The target was a DUF86 domain-containing protein from Bacteroidia, or possibly one domain of it, with the sequence: MFDTELALDTLSQIKDTLSMIMARTSHIHKVDDFYMNESGMILLDSVCMKLVAVGEAIKNLDKITNKELLLKYPAVNWKDIKGMRDIIVHHYFDIDASVILYSLQKEVPDLYSTICVMLRDLSR

The starting binder was a nanobody (VHH) with the sequence: EVKLVESGGGLVQPGGSLRLSCAASGSISSLIFIGWYRQTPGKQRDLVADILPNDDADYGDSVKGRFTISRDNTKNTVYLQMNSLKPEDTAVYYCYGVKSRRTKYWGQGTQVTVSS

Co-folded model of the target and the binder:
């Protein structure tokens, strides 16, 4: 029905990006951790860029899969994931780090888990 | 290239326990998933269990609650703890790993026999 190899490549890129985000932010537990020093502020910028890239890759995955794949995984609120990308893009100069922290703590782990399940299901 | 080697099979009485190991020659972290299938004579291979990079596991219906899959990335090893074994668990158990849709690895299998 859709290009499974391209979908798997896209899912793998999303998985690797999410894994890197979680690894780089393992020491971030509160908003102040981003603002303690310049490396924390650079990390915040990097996380924002990577979340935008994930959102774009998810939109592309939806297109590649004819909007059929994501519907099979309703545990993730795909509108919220796409909405985070839009918030970052339109509010970058005044981004609220608490919104980013919430995403890191609540949304990224669940998304990562679901991407892993998708990869398995398409690879079985 | 990943080579999978099973160990821990053998003869056990009904109700007993056995722990299978699958040692990988390469990083199991690079696999989409890894796990266990089993085959009885005259039947197709059945999923026993598999495990994802985030430790989420899936189990075949006949083994849920009795078997536990786990992994140790530092040892590149996957384990299958088999409890409350029944004669119908008698089979050859194969370690199975998937790197991609086209790159799949099978071990040579280890015999598990549940008999009084």
């Amino acid at each position: 029905m859709f290009d499974t190899e391209l979908a798997l490549d896209t899912l793998s890129q999303i998985k690797d990006t999410l894994s890197m985000i979680m690894a780089r932010t393992s020491h971030i537990h509160k908003v102040d951790d981003f603002y303690m020093n310049e490396s924390g502020m650079i990390l915040l910028d990097s996380v924002c860029m990577k979340l935008v890239a994930v959102g774009e890759a998810i939109k592309n995955l939806d297109k590649i899969t004819n909007k059929e794949l994501l519907l099979k995984y309703p545990a993730v609120n795909w509108k919220d994931i796409k909405g985070m990308r839009d918030i970052i893009v339109h509010h970058y100069f005044d981004i609220d780090a608490s919104v980013i922290l919430y995403s890191l703590q609540k949304e990224v782990p669940d998304l990562y888990s679901t991407i892993c399940v998708m990869l398995r299901d398409l690879s079985r | 290239e990943v080579k999978l080697v099973e160990s821990g099979g053998g003869l056990v009485q009904p109700g007993g326990s056995l722990r299978l190991s699958c040692a990988a020659s390469g990083s199991i972290s690079s696999l989409i998933f890894i796990g266990w299938y089993r085959q009885t004579p005259g039947k197709q291979r059945d999923l026993v269990a598999d495990i994802l990079p985030n430790d989420d596991a899936d189990y075949g219906d006949s083994v849920k609650g009795r078997f536990t899959i786990s992994r140790d990335n530092t040892k590149n090893t996957v384990y299958l703890q088999m409890n409350s074994l029944k004669p119908e668990d008698t089979a050859v158990y194969y370690c199975y790993g998937v790197k991609s849709r086209r790159t799949k690895y099978w071990g040579q299998g280890t015999q598990v026999t549940v008999s009084s």

Residues were numbered sequentially along each chain, without an antibody numbering scheme. The site comprised a helical stretch of the target from Tyr112 to Arg120, the loop residue Arg124, and a patch near the N-terminus. The binder's CDR2 lay along the helical stretch, with Asp50 and Asp58 pairing with target arginines. CDR1 touched Leu119, Arg120 and Arg124, while CDR3 reached Thr4, Glu5 and Leu8. All structures and binding effects were computed, not measured. Each mutant was made from, and compared with, the best design so far, termed the reference.

In the N54T+D56E mutant, the binder's predicted hold on the target was stronger. Thr54 still packed against the target's Tyr112 and Ser113, but both mutated CDR2 positions lost their hydrogen bonds to Ser113, and Glu56 only grazed Val117. The binder's Ile32 gained contact with Arg120, while Pro53 left Cys116. These shifts did not readily explain the gain. The mutant became the reference.

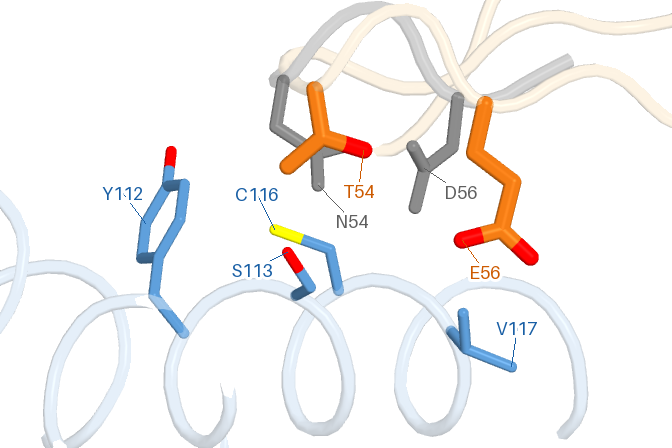
N54T+D56E beside the target's Tyr112, Ser113, Cys116 and Val117, with old side chains in gray, new ones in orange and target residues in blue. Only one of the repeated predictions is pictured each time, with dashes for its possible hydrogen bonds; the text goes by what most predictions agree on, which may be fewer bonds.

With I51M, the modelled interaction was weakened. Neither side chain made steady contact with the target, so the effect was presumably indirect, perhaps through the shape of CDR2.

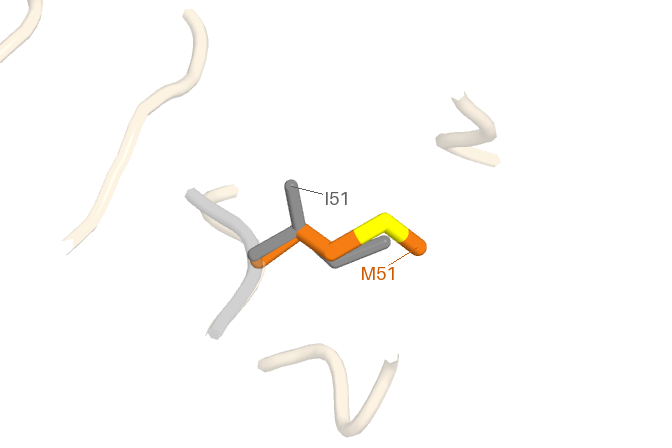
I51M, with no target residue near enough to be drawn.

The F33Y+L52Y mutant was predicted to bind far worse, and no reliable complex was obtained. Phe33 of CDR1 had rested on the target's Arg120, Ser123 and Arg124, and Leu52 of CDR2 on Cys116, Val117 and Arg120. Both replacements added bulk, which may have crowded the helix, although their effects could not be separated.

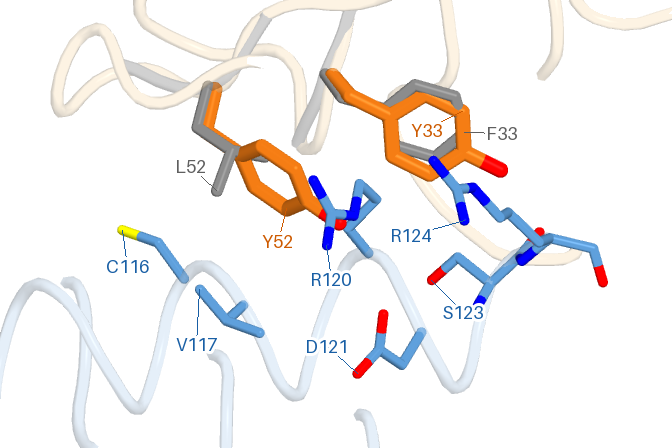
F33Y+L52Y laid onto the reference pose, near target residues Cys116, Val117, Arg120, Asp121, Ser123 and Arg124.

With L52W alone, the predicted hold was much weaker, again without a dependable pose. This suggested that the space against the target's Cys116, Val117 and Arg120 could not accommodate an aromatic ring.

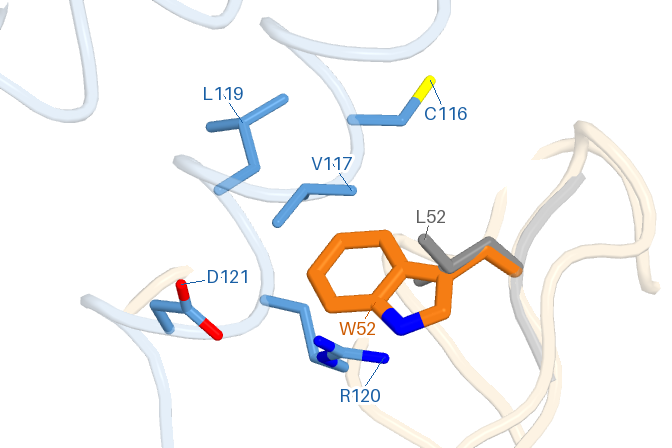
L52W laid onto the reference pose, near target residues Cys116, Val117, Leu119, Arg120 and Asp121.

In the L52T mutant, the computed interaction was strengthened. Threonine retained leucine's packing partners, while the binder's Thr54 and Glu56 gained hydrogen bonds to Ser113 and Asp50 gained packing against Arg120. The shorter, branched side chain probably let CDR2 settle closer to the helix. This mutation was carried forward.

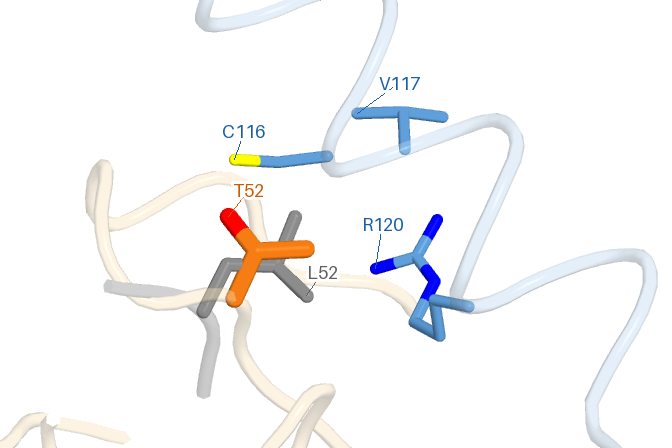
L52T against the target's Cys116, Val117 and Arg120.

The T54N+E56V+R101L mutant was expected to bind worse. Asn54 kept the hydrogen bond to the target's Ser113 but shifted its packing from that residue to Cys116. Val56 lost its own bond to Ser113 while remaining against Val117. In CDR3, Leu101 preserved the packing on Thr4, Glu5 and Leu8 but could not form arginine's salt bridge with Glu5. The lost polar contacts may have contributed, but no mutation was isolated.

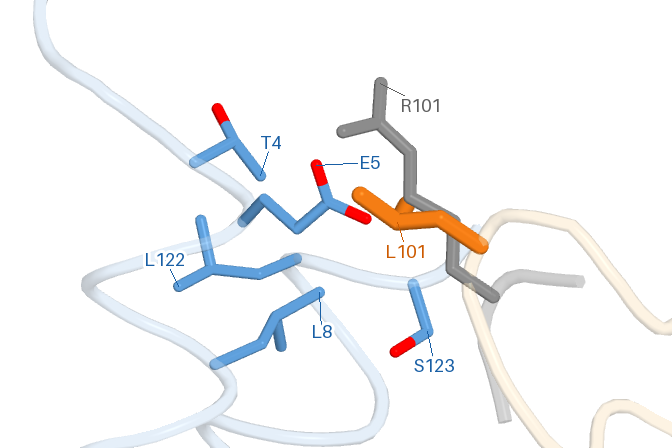
R101L near the target's Thr4, Glu5, Leu8, Leu122 and Ser123.

With D50R+D58N, the predicted hold was far weaker, and the binder could not be placed reliably. Asp50 had formed salt bridges with the target's Arg120 and Arg124, and Asp58 with Arg124. Reversing one charge and neutralising the other probably replaced attraction with repulsion.

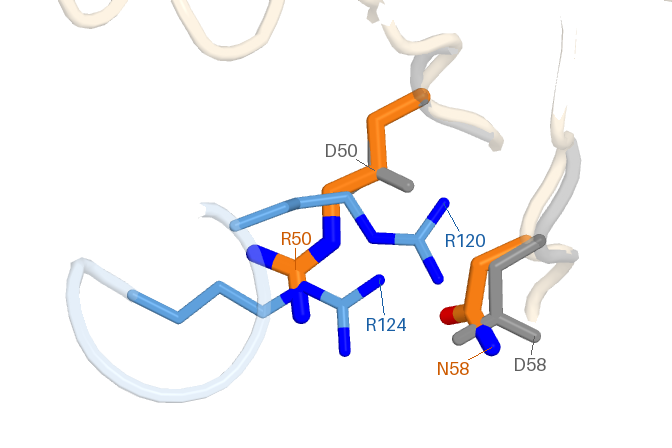
D50R+D58N laid onto the reference pose, beside the target's Arg120 and Arg124.

In the F33A+E56V+R101P mutant, the modelled interaction was strengthened, although each new side chain made fewer contacts. Ala33 retained only Arg120, and Pro101 only Leu8. Val56 gave up Ser113 but kept the packing on Val117 and the main-chain hydrogen bond to Arg120. Elsewhere, the binder's framework Leu47 and CDR2 Asp58 now packed against Arg124, and Lys104 of CDR3 hydrogen-bonded to the backbone of Ser123. Removing the phenyl ring may have let the target's C-terminal end approach, though the gain belonged to the set as a whole. This mutant became the reference.

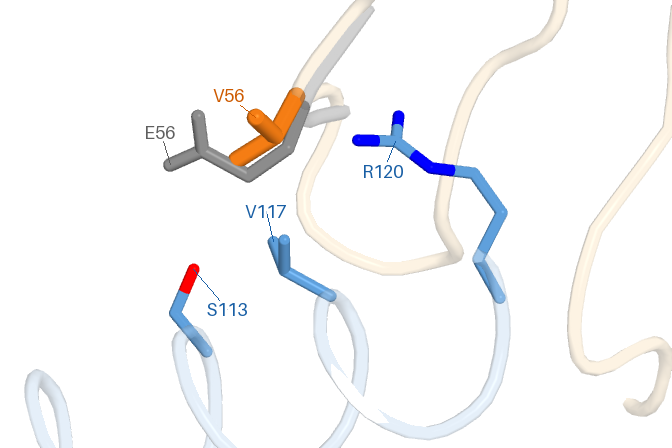
E56V beside the target's Ser113, Val117 and Arg120.

The T54N+P101L+R102T mutant was predicted to bind much worse. Asn54 added contact with the target's Cys116 and Leu101 with Glu5, but Thr102 lost the salt bridge that Arg102 had made with Glu5, and Leu47 left Arg124. The added packing apparently did not compensate, perhaps because this acidic patch favoured a positive partner.

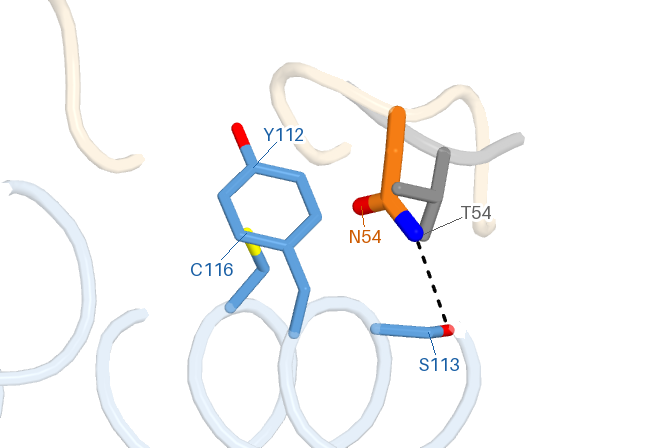
T54N beside the target's Tyr112, Ser113 and Cys116.

With T52L+K104D, the computed hold was far weaker. Leu52 touched the same residues as threonine, but Asp104 lost lysine's hydrogen bond to the Ser123 backbone. Contacts also disappeared between Leu47 and Arg124 and between Pro53 and Cys116, as did the hydrogen bond from Thr54 to Ser113. This fitted the earlier preference for threonine at position 52, although the charge reversal may also have mattered.

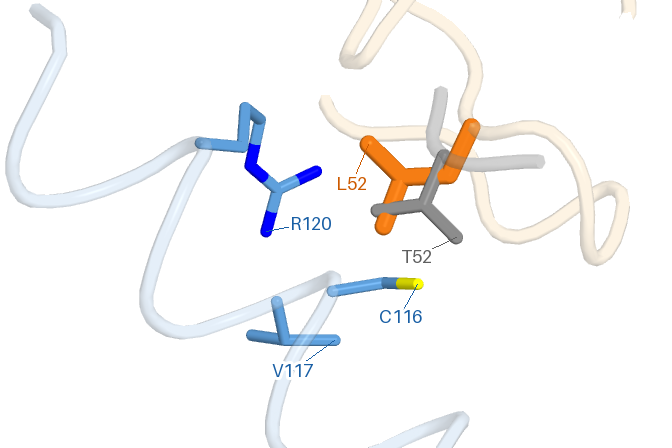
T52L against the target's Cys116, Val117 and Arg120.

In the V56Y mutant, the predicted interaction was weakened. Tyrosine kept both the packing on the target's Val117 and the main-chain hydrogen bond to Arg120, so the contacts offered no explanation. The ring may simply have fitted less comfortably.

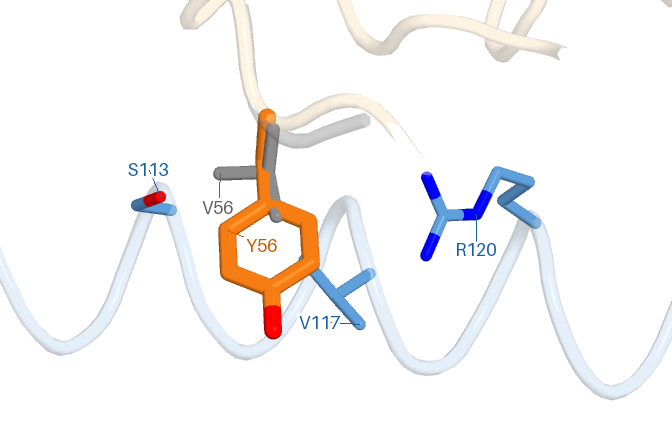
V56Y near the target's Ser113, Val117 and Arg120.

The T52S+R102P+K104R mutant was expected to bind worse. Ser52, lacking threonine's methyl group, kept Val117 but lost Cys116 and Arg120. Pro102 gave up the salt bridge with Glu5 and only brushed Leu8, whereas Arg104 preserved the bond to the Ser123 backbone. Either the thinner packing or the missing charge could have been responsible.

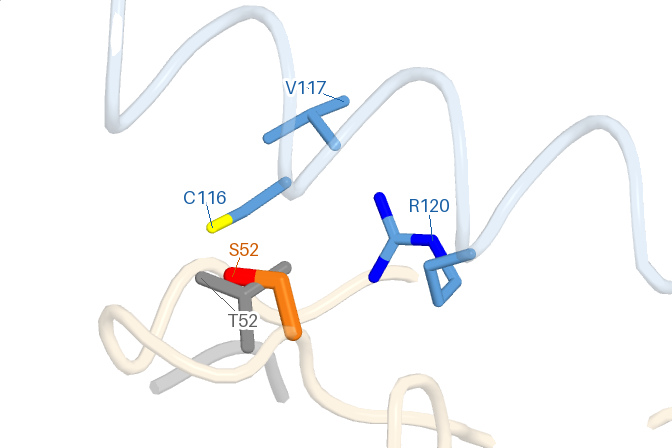
T52S beside the target's Cys116, Val117 and Arg120.

With I51T+Y96K, the modelled hold was stronger. Position 51 made only glancing contact with the target's Arg120 before and after. At the base of CDR3, Lys96 lightly touched Ser123, as tyrosine had, and also Arg124. Such marginal contacts did not account for the improvement. Both mutations entered the reference.

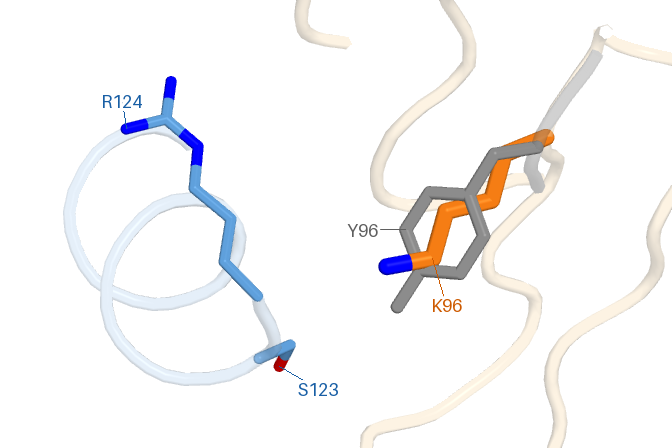
Y96K near the target's Ser123 and Arg124.

In the A33G mutant, the predicted interaction was essentially preserved. Glycine scarcely reached the target's Arg120, and Asp58 lost its packing on Arg124, suggesting that these contacts contributed little. The reference retained alanine.

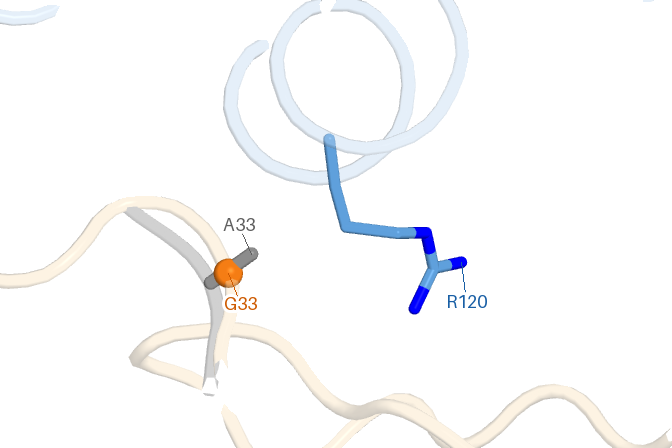
A33G beside the target's Arg120.

The D50Q+A57W mutant was predicted to bind far worse and yielded no credible pose. Glutamine removed the charge that had paired with the target's Arg120 and Arg124, while tryptophan added bulk where Ala57 had only skimmed Arg120. The result again pointed to a need for an acid at position 50, though crowding could not be excluded.

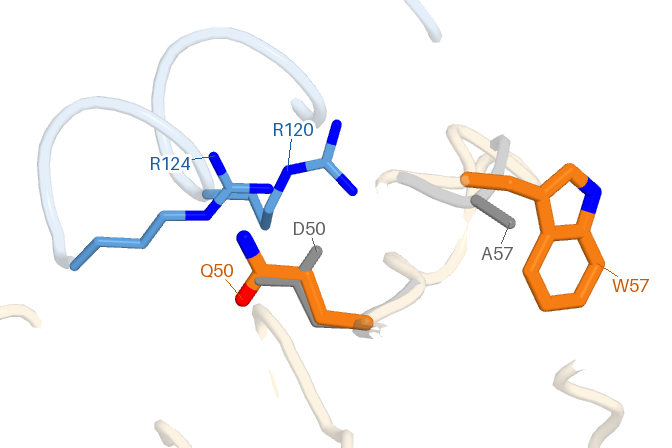
D50Q+A57W laid onto the reference pose, near the target's Arg120 and Arg124.

With T51S+T52D+K104R, the computed hold was much weaker. Ser51 remained marginal to the interface, and Arg104 kept the bond to the Ser123 backbone. Asp52 still packed on Cys116 and Arg120 but exchanged packing on Val117 for a hydrogen bond to its backbone. Despite further contacts from Asp50 and Thr54, burying a carboxylate against this partly nonpolar surface may have been too costly.

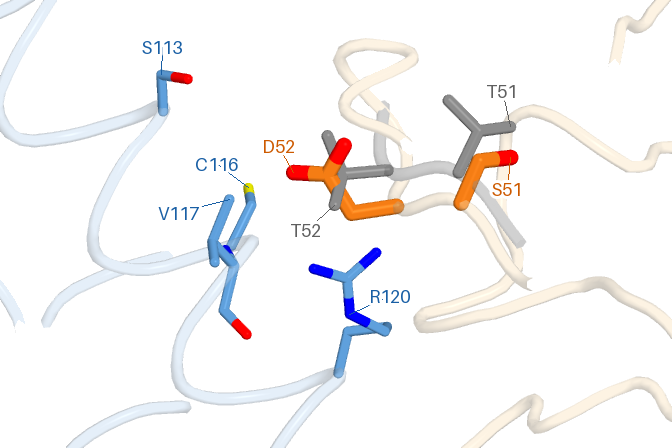
T51S+T52D near the target's Ser113, Cys116, Val117 and Arg120.

The best design overall carried F33A+I51T+L52T+N54T+D56V+Y96K+R101P. It had a confidently modelled interface and was predicted to bind far better than the starting nanobody. Its sequence was: EVKLVESGGGLVQPGGSLRLSCAASGSISSLIAIGWYRQTPGKQRDLVADTTPTDVADYGDSVKGRFTISRDNTKNTVYLQMNSLKPEDTAVYYCKGVKSPRTKYWGQGTQVTVSS

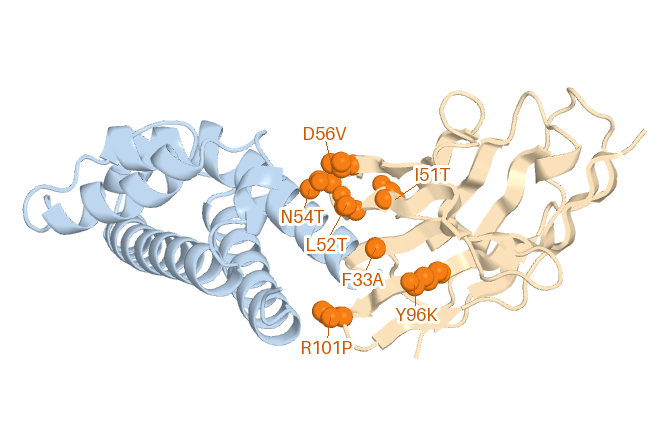
The final complex, with the target in pale blue, the binder in pale orange and side chains that differ from the start as orange spheres.

Taken together, the predictions favoured acidic residues at binder positions 50 and 58 facing the target's Arg120 and Arg124, with Leu47 also packing on Arg124. Along the helix they favoured compact, branched side chains: Thr52 against Cys116, Val117 and Arg120, Thr54 against Tyr112 and Ser113, and Val56 against Val117. Alanine or glycine sufficed at position 33. In CDR3, the preferred arrangement placed Pro101 on Leu8, Arg102 against Glu5 and Asp9, and Lys104 at the Ser123 backbone, although these residues were varied only in combination. Single mutations argued against tryptophan or leucine at 52, tyrosine at 56 and methionine at 51. Combined mutations also cautioned against serine or aspartate at 52, an acid at 104, and loss of the charge at 50 or 102.